The target is an antibiotic biosynthesis monooxygenase family protein from Sporolactobacillaceae.

Target sequence: MFVTNACFEVDKAGEDRLKAKARKNEQDIQGASGLVSYECWRTDHKDTIEYVFVSKWEKQDHFKAWISRDAHVEEHKARRQRKKESGVEPQYPFKKTLRFYEVVEPDQTEQV

Starting nanobody, numbered sequentially rather than by an antibody scheme: EVQLVESGGGLVQAGGSLRLSCVASGIFFEIAILAWYRQPPGNERDWVATIKGTDTKYADSVKGRFTVSRDNAKNTLYLQMNSLEPEDTATYYCWDYNNEIWGQGTLVTVSS

The predicted pose of the binder on its target:
């Protein structure tokens, strides 16, 4: 099994951006092929907020397909091409870190 | 950390050429869907080009003059800009659709 932590960190004033991202991600990930489990974690730091999207997958390729999904990419691309939002620069950029893990099975659970 | 770092910007005369680079770290580069955007002074960010695998798409204003490419071994996205015009003056950004991360940008100034 393959586990991912997608960590997002933003200034505290920008937490609403991460809340919106977390809500959309939870909706979109339901029924994703090969998904075993999904959780979203939150913690405070001194000047920032961190959200962690923790997903467990049957295989790494399931996760790769998930992050490459065309519907999400096309939606985002269409918004950028319109260029009709109020000219305000994107605020509260986030720092993203991806960490990947394999599940370690306890081996040699032998009887005495 | 997921990071995109652009380079190669500078001052160039009209009709000249530049090649921009965007080095990515902390991502699955081989499956990344990547784009170049540009922000002219006092304007919104405009889409320039997208690459998905070997498939490329371009804004009409740059077709035939700009070429987007990638080197998976170097985790690098390129933008070859030829026949530059003063209207191409902008800060150029790379964008990762999968991770929704911008680079910091590189300034291109095209003088007449």
């Amino acid at each position: 099994m393959f586990v991912t932590n997608a960590c997002f960190e933003v200034d505290k004033a920008g937490e609403d951006r991460l809340k919106a991202k977390a809500r959309k991600n939870e909706q979109d990930i339901q029924g994703a092929s090969g998904l075993v489990s999904y959780e979203c974690w939150r913690t405070d730091h001194k000047d920032t907020i961190e959200y962690v999207f923790v997903s467990k997958w049957e295989k790494q390729d399931h996760f790769k397909a998930w992050i490459s999904r065309d519907a999400h990419v096309e939606e985002h691309k269409a918004r950028r091409q319109r260029k009709k939002e109020s000219g305000v620069e994107p605020q509260y950029p986030f720092k993203k870190t991806l960490r990947f893990y394999e599940v370690v099975e306890p081996d040699q659970t032998e009887q005495v | 950390e997921v990071q995109l770092v652009e380079s190669g910007g500078g001052l160039v005369q009209a009709g000249g050429s530049l090649r921009l680079s965007c080095v990515a770290s902390g991502i699955f580069f081989e499956i990344a869907i990547l784009a170049w955007y540009r922000q002219p002074p006092g304007n919104e960010r405009d889409w320039v080009a997208t690459i998905k695998g070997t498939d490329t798409k371009y804004a009409d204003s740059v077709k035939g003059r700009f070429t987007v490419s990638r080197d998976n071994a170097k985790n690098t996205l390129y933008l070859q800009m030829n026949s530059l015009e003063p209207e191409d003056t902008a800060t150029y950004y790379c964008w990762d659709y999968n991770n929704e991360i911008w680079g910091q940008g590189t300034l291109v100034t095209v003088s007449s």

All structures and outcomes here are computed predictions of the binding interface, not measurements.

## Y97W+I101H

The sequence containing Y97W+I101H is predicted to bind far more loosely than the starting nanobody, our first working design. In the binder's CDR3 loop, Tyr97 has no steady contact, while Ile101 rests against target Phe94 and Lys96. The candidate cannot be placed reliably. A polar histidine may suit that spot poorly, but the bulky tryptophan could also be responsible.

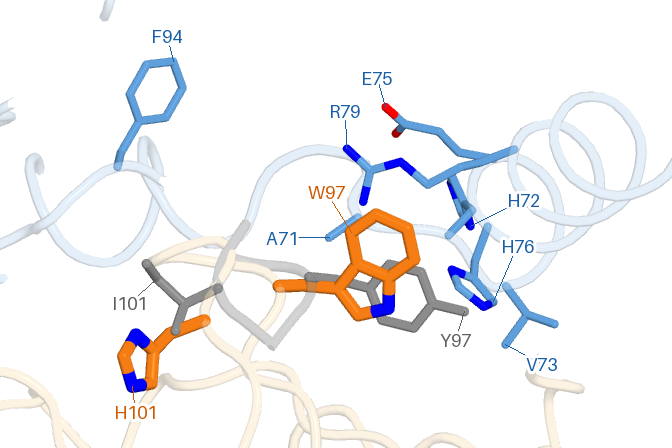
Y97W+I101H near target His72, His76 and Phe94, with old side chains gray, new ones orange and target residues blue. Here and below, any dashes link polar atoms that lie close in one sampled model; the text goes by what most predictions agree on, which may be fewer bonds.

## I31Y+W95T

The modelled complex with I31Y+W95T holds about as tightly as the working design, which stays in place. In CDR1, Tyr31 keeps isoleucine's contacts with target Lys64 and Ile67 and adds a hydrogen bond to Lys64. Binder position 95 has no steady contact either way. The nanobody shifts, gaining contacts with target Leu98 and Ser68 but losing two made by CDR3, so gains and losses may cancel.

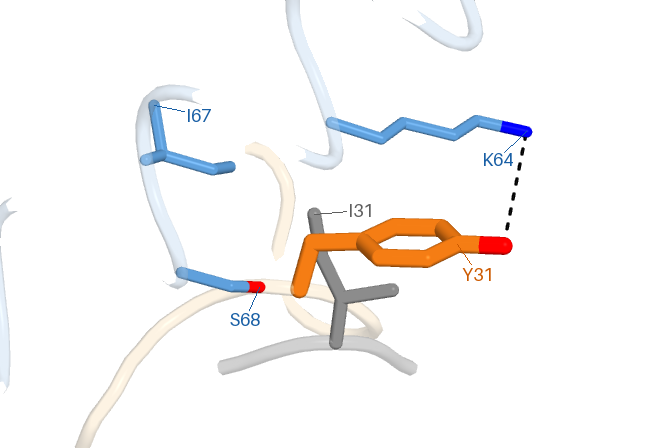
I31Y beside target Lys64, Ile67 and Ser68.

## W95R+E100D

Variant W95R+E100D is predicted to lower affinity sharply. Binder Glu100 forms a salt bridge with target Lys21, whereas Trp95 has no steady partner. No dependable binding arrangement emerges. The shorter aspartate might not reach the lysine, or arginine might disturb the base of CDR3.

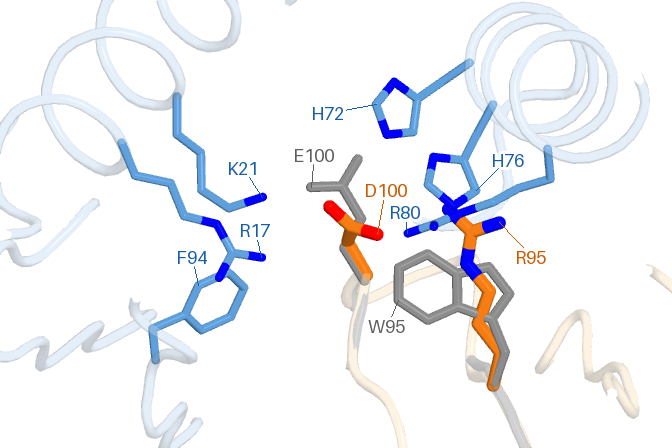
W95R+E100D, laid onto the earlier pose, near target Lys21, His76 and Arg80.

## Y97R+E100F

For the modelled complex, Y97R+E100F is a strongly affinity-reducing change. Phenylalanine cannot replace binder Glu100's salt bridge to target Lys21, and arginine adds positive charge where Tyr97 made no steady contact. The candidate's placement is uncertain, and neither mutation can be blamed alone.

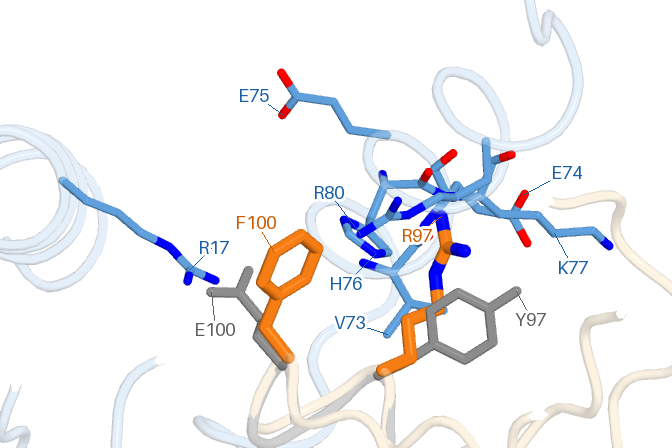
Y97R+E100F, laid onto the earlier pose, near target Arg17, His76, Lys77 and Arg80.

## F28V+K52T

The sequence containing F28V+K52T is expected to bind much more loosely. Phe28 in CDR1 nestles among target Gln60, Phe63, Lys64 and Phe100, while Lys52 in CDR2 has no steady contact. The candidate finds no trustworthy fit, plausibly because valine is too small to cover that largely hydrophobic patch, though K52T may contribute.

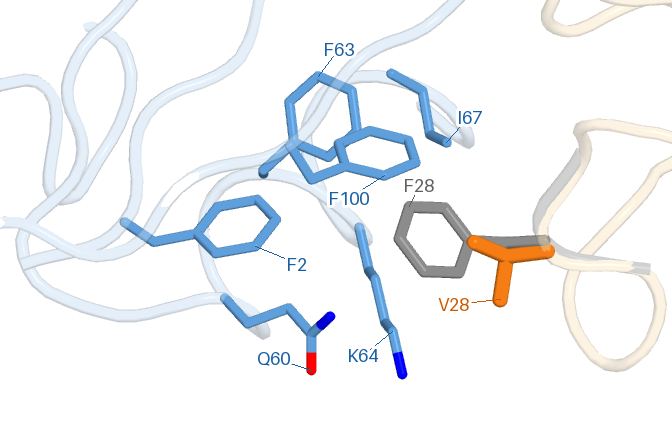
F28V, laid onto the earlier pose, among target Gln60, Phe63, Lys64 and Phe100.

## E30D+K52R

The complex with E30D+K52R is predicted to bind more tightly, and this becomes the working design. Neither original residue had a steady contact. Now binder Asp30 grazes target Lys64, and Arg52 makes a salt bridge with target Asp70 and a hydrogen bond to the Ser68 backbone. Arginine's broad charged tip suits serving two partners at once, although the mutations' contributions cannot be separated.

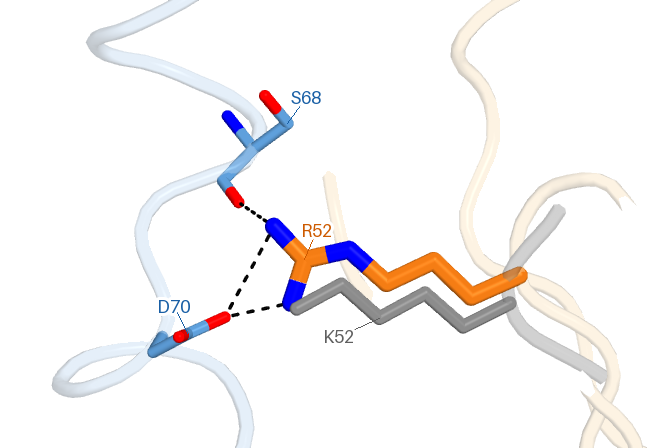
K52R beside target Ser68 and Asp70.

## I31Y+R52K

Variant I31Y+R52K lowers computed affinity and is dropped. Binder Lys52 keeps the salt bridge to target Asp70 but loses the Ser68 hydrogen bond. Tyr31 touches target Lys64 but, unlike isoleucine, misses Ile67. Binder Phe28 gains contacts while Ile101 loses one, and on balance the losses appear to matter more.

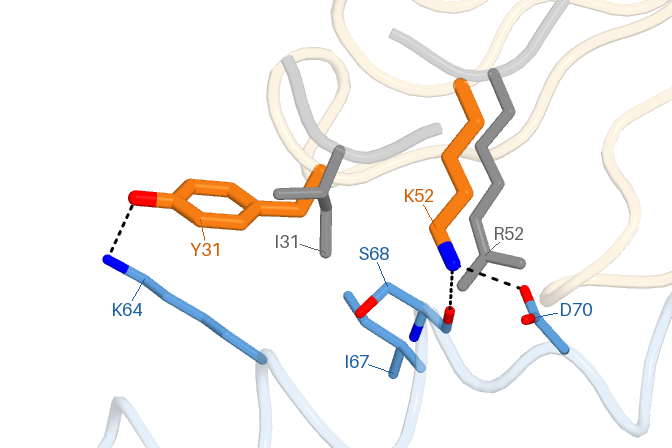
I31Y+R52K near target Lys64, Ile67, Ser68 and Asp70.

## I33R

In the prediction, I33R is an affinity-enhancing change, and it joins the working design. This CDR1 position trades contact with target Ser68 for Val73. Arginine makes no salt bridge itself, so the benefit may be indirect: binder Asp30 now forms one with target Lys64, and binder Asn98 gains a backbone hydrogen bond to target His72.

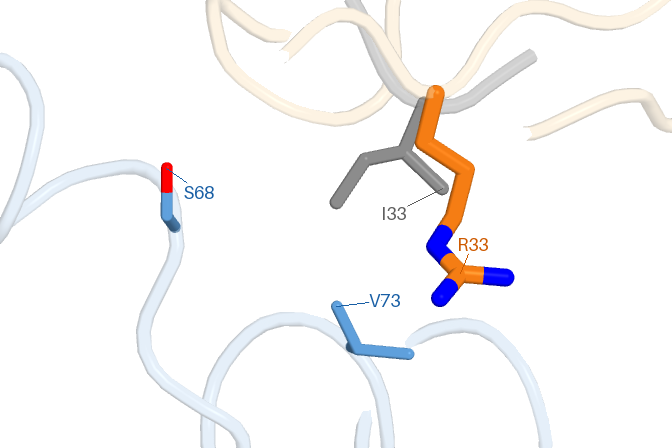
I33R near target Ser68 and Val73.

## N99Y

The sequence containing N99Y is predicted to bind far more loosely. Binder Asn99 touches target Leu98 and makes a backbone hydrogen bond to Lys96. Tyrosine keeps both and also reaches target Ile67 and Phe100. However, binder Ile31 loses target Ile67, and binder Tyr97 loses its hydrogen bond to His72. The large ring may displace its neighbours, though the contacts do not fully explain so steep a drop.

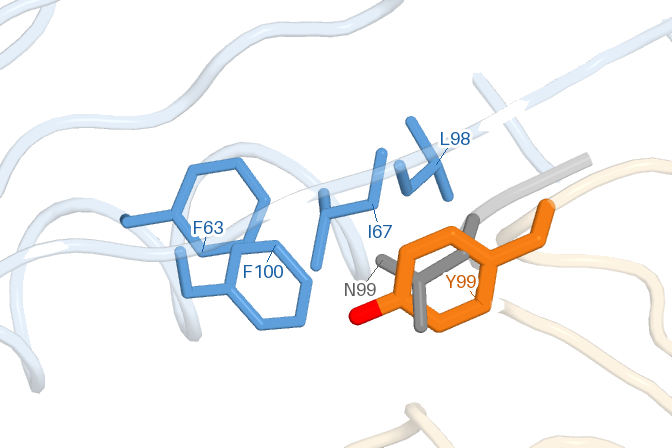
N99Y among target Phe63, Ile67, Leu98 and Phe100.

## R33V+N99L

The modelled complex with R33V+N99L binds more tightly, and both mutations are carried forward. Binder Leu99 preserves the backbone bond to target Lys96 and expands asparagine's Leu98 contact to include Phe63, Ile67 and Phe100. Leucine plausibly fills this greasy hollow without tyrosine's bulk or hydroxyl. Val33 gives up arginine's contact with target Val73, and the nanobody shifts away from His72 and His76. Leucine is the likelier source of the gain, but it is not tested alone.

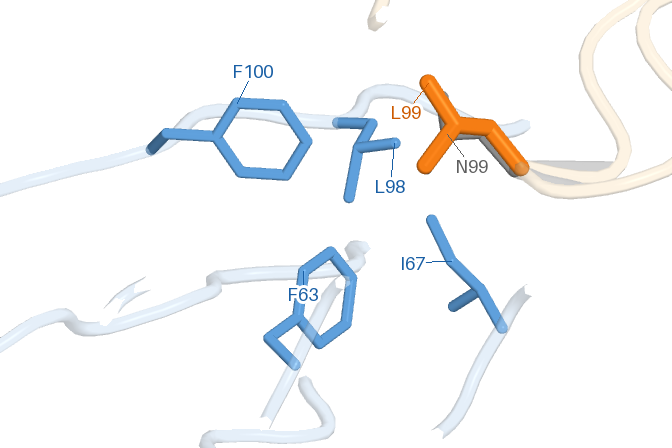
N99L among target Phe63, Ile67, Leu98 and Phe100.

## N98D

Variant N98D is predicted to lower affinity greatly. Binder Asn98 lies against target Ile67, and with aspartate the complex can no longer be modelled reliably. The two side chains are nearly the same size, which points to chemistry: a negative charge may be costly beside isoleucine, or the loop may need asparagine's hydrogen bond donor.

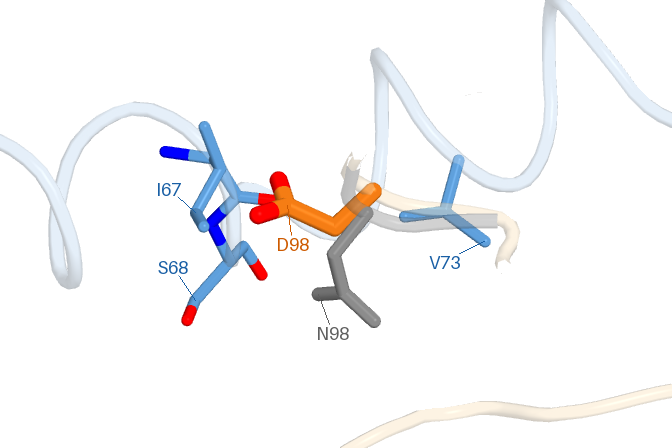
N98D, laid onto the earlier pose, near target Ile67, Ser68 and Val73.

## D30E+R52E

For the computed complex, D30E+R52E is an affinity-reducing change. Binder Glu30 retains the salt bridge to target Lys64. Arg52 no longer has a steady contact in the working design, and its glutamate replacement only brushes target Lys77. The nanobody shifts, picking up target His72, His76 and Arg80, but binder Ile31 loses target Ile67. That hydrophobic contact may be worth more than the additions.

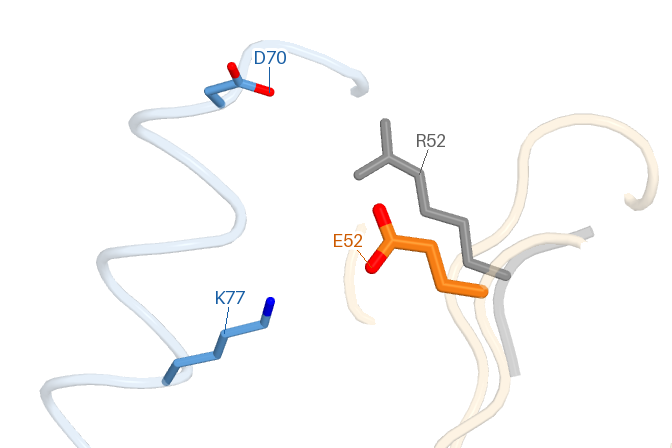
R52E near target Asp70 and Lys77.

## F28G+E100H

The sequence containing F28G+E100H is expected to bind much more loosely. Glycine removes the ring that contacts target Gln60, Phe63, Lys64, Ile67 and Phe100, and no convincing complex results. Binder Glu100 now makes a backbone hydrogen bond to target Lys96, which histidine could in principle keep, so losing binder Phe28 is the stronger suspect.

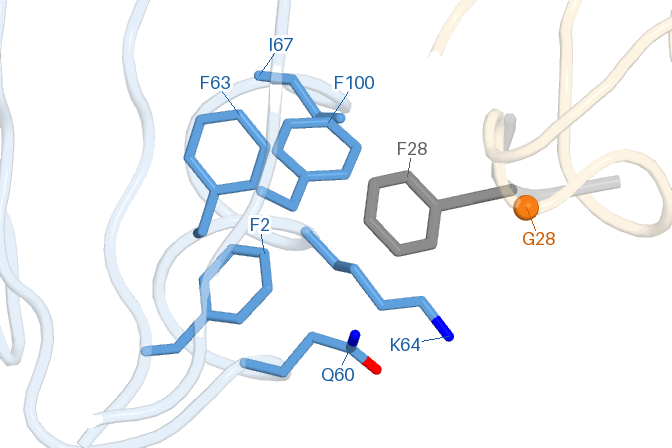
F28G, laid onto the earlier pose, among target Gln60, Phe63, Lys64, Ile67 and Phe100.

## W95N+N98W

The complex with W95N+N98W is predicted to bind far less tightly than the working design. Binder Trp98 keeps asparagine's contact with target Ile67 and adds Ser68, binder Phe28 gains target Phe2, and position 95 still has no steady partner. These contacts do not explain the decline. Strain within CDR3 is one possibility.

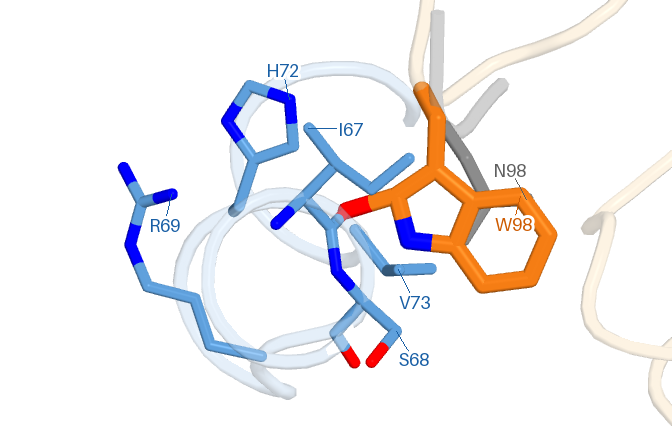
N98W near target Ile67, Ser68 and His72.

## N98F

Variant N98F lowers predicted affinity steeply. A hydrophobic ring might seem a natural partner for target Ile67, yet replacing the binder's asparagine leaves the nanobody without a reliable placement. Together with N98D, this suggests the position needs something both compact and neutral.

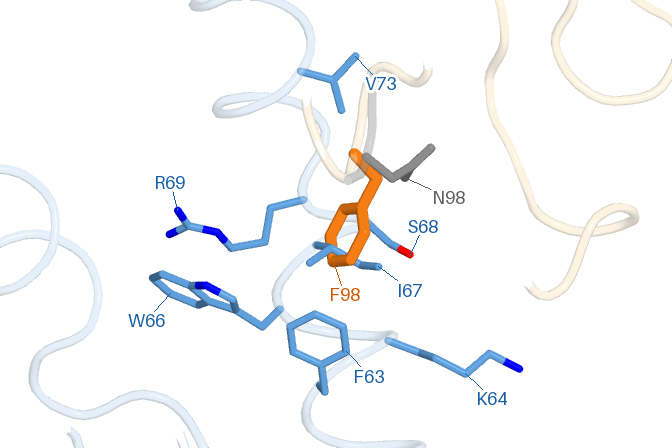
N98F, laid onto the earlier pose, near target Ile67, Ser68 and Val73.

## Y97F+L99V

In the prediction, Y97F+L99V is a strongly affinity-reducing change. Binder Tyr97, which has no steady contact, loses only its hydroxyl, while the shorter valine replaces a leucine touching target Phe63, Ile67, Leu98 and Phe100. The candidate's binding position is uncertain. An underfilled hollow is a plausible cause, though Y97F may share the blame.

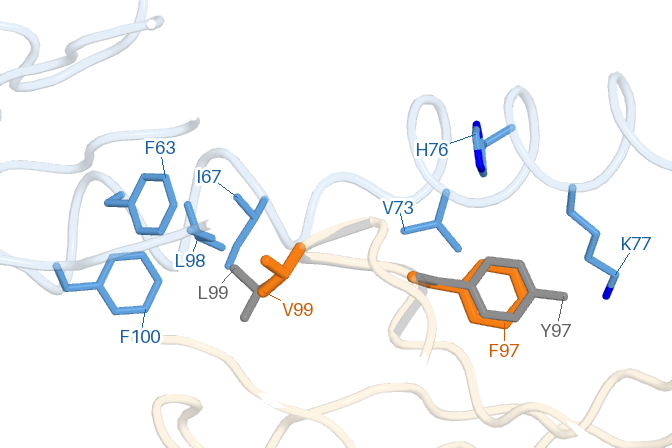
Y97F+L99V, laid onto the earlier pose, near target Phe63, Ile67, His76, Leu98 and Phe100.

## Y97M+L99V

The sequence containing Y97M+L99V is modelled as binding more loosely. The nanobody shifts, and binder Met97 gains contacts with target Val73 and His76 plus a backbone hydrogen bond to His72. Val99 keeps target Lys96 and Leu98 but loses Phe63, Ile67 and Phe100. Methionine fares better than phenylalanine alongside this valine, but apparently cannot make up for leucine's reach.

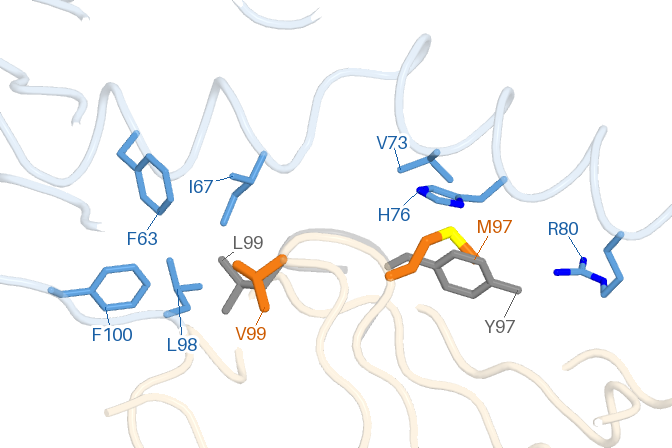
Y97M+L99V near target Phe63, Ile67, Val73, His76, Leu98 and Phe100.

## Y97F+N98I

The complex with Y97F+N98I is predicted to bind less tightly than the working design. Binder Phe97 gains target Lys77, and Ile98 adds Ser68 to its Ile67 contact. But the nanobody shifts and binder Ile31 again loses target Ile67, which may outweigh both gains.

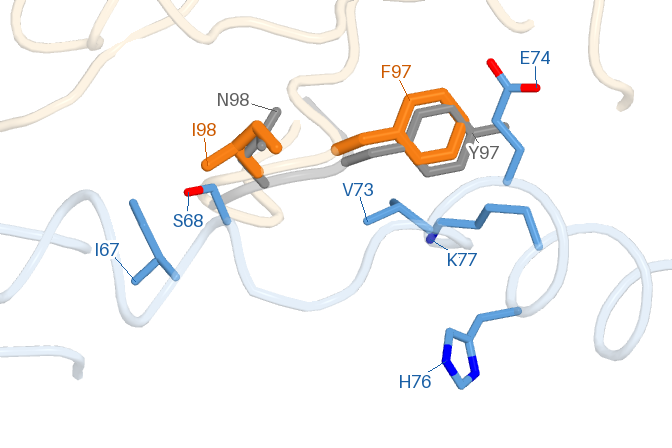
Y97F+N98I near target Ile67, Ser68 and Lys77.

## What the target wants

The best design overall carries E30D+I33V+K52R+N99L. Its predicted binding is far better than the starting nanobody's, and its interface is modelled with confidence.

Final sequence: EVQLVESGGGLVQAGGSLRLSCVASGIFFDIAVLAWYRQPPGNERDWVATIRGTDTKYADSVKGRFTVSRDNAKNTLYLQMNSLEPEDTATYYCWDYNLEIWGQGTLVTVSS

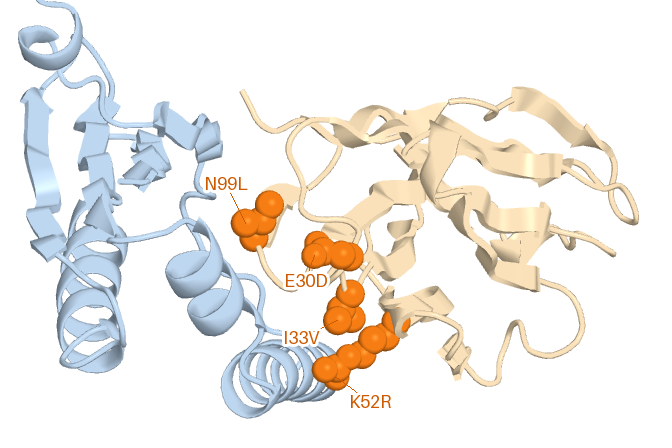
The final complex, with the target pale blue, the binder pale orange and side chains that differ from the start as orange spheres.

The predictions favor covering the hydrophobic patch formed by target Phe63, Ile67, Leu98 and Phe100. On the binder, that means an aromatic ring at 28, isoleucine at 31 against target Ile67, and leucine at 99, where tyrosine appears too bulky and valine too short. Binder position 98 does best with the small, neutral asparagine.

Polar contacts surround this core. Binder Val2 forms a backbone hydrogen bond with target Leu98, and binder Leu99 and Glu100 do so with target Lys96. Acidic binder residues meet the target's positive charges: Asp30 with Lys64, Glu1 with Arg99 and Asp46 with Lys84, although the last two were never varied. Binder Val33 and Arg52 make no steady contact in the final model, so their roles are less certain.

The predictions argue against shrinking binder Phe28 or Leu99, putting charge or bulk at binder position 98, and adding peripheral contacts at the cost of the grip on target Ile67.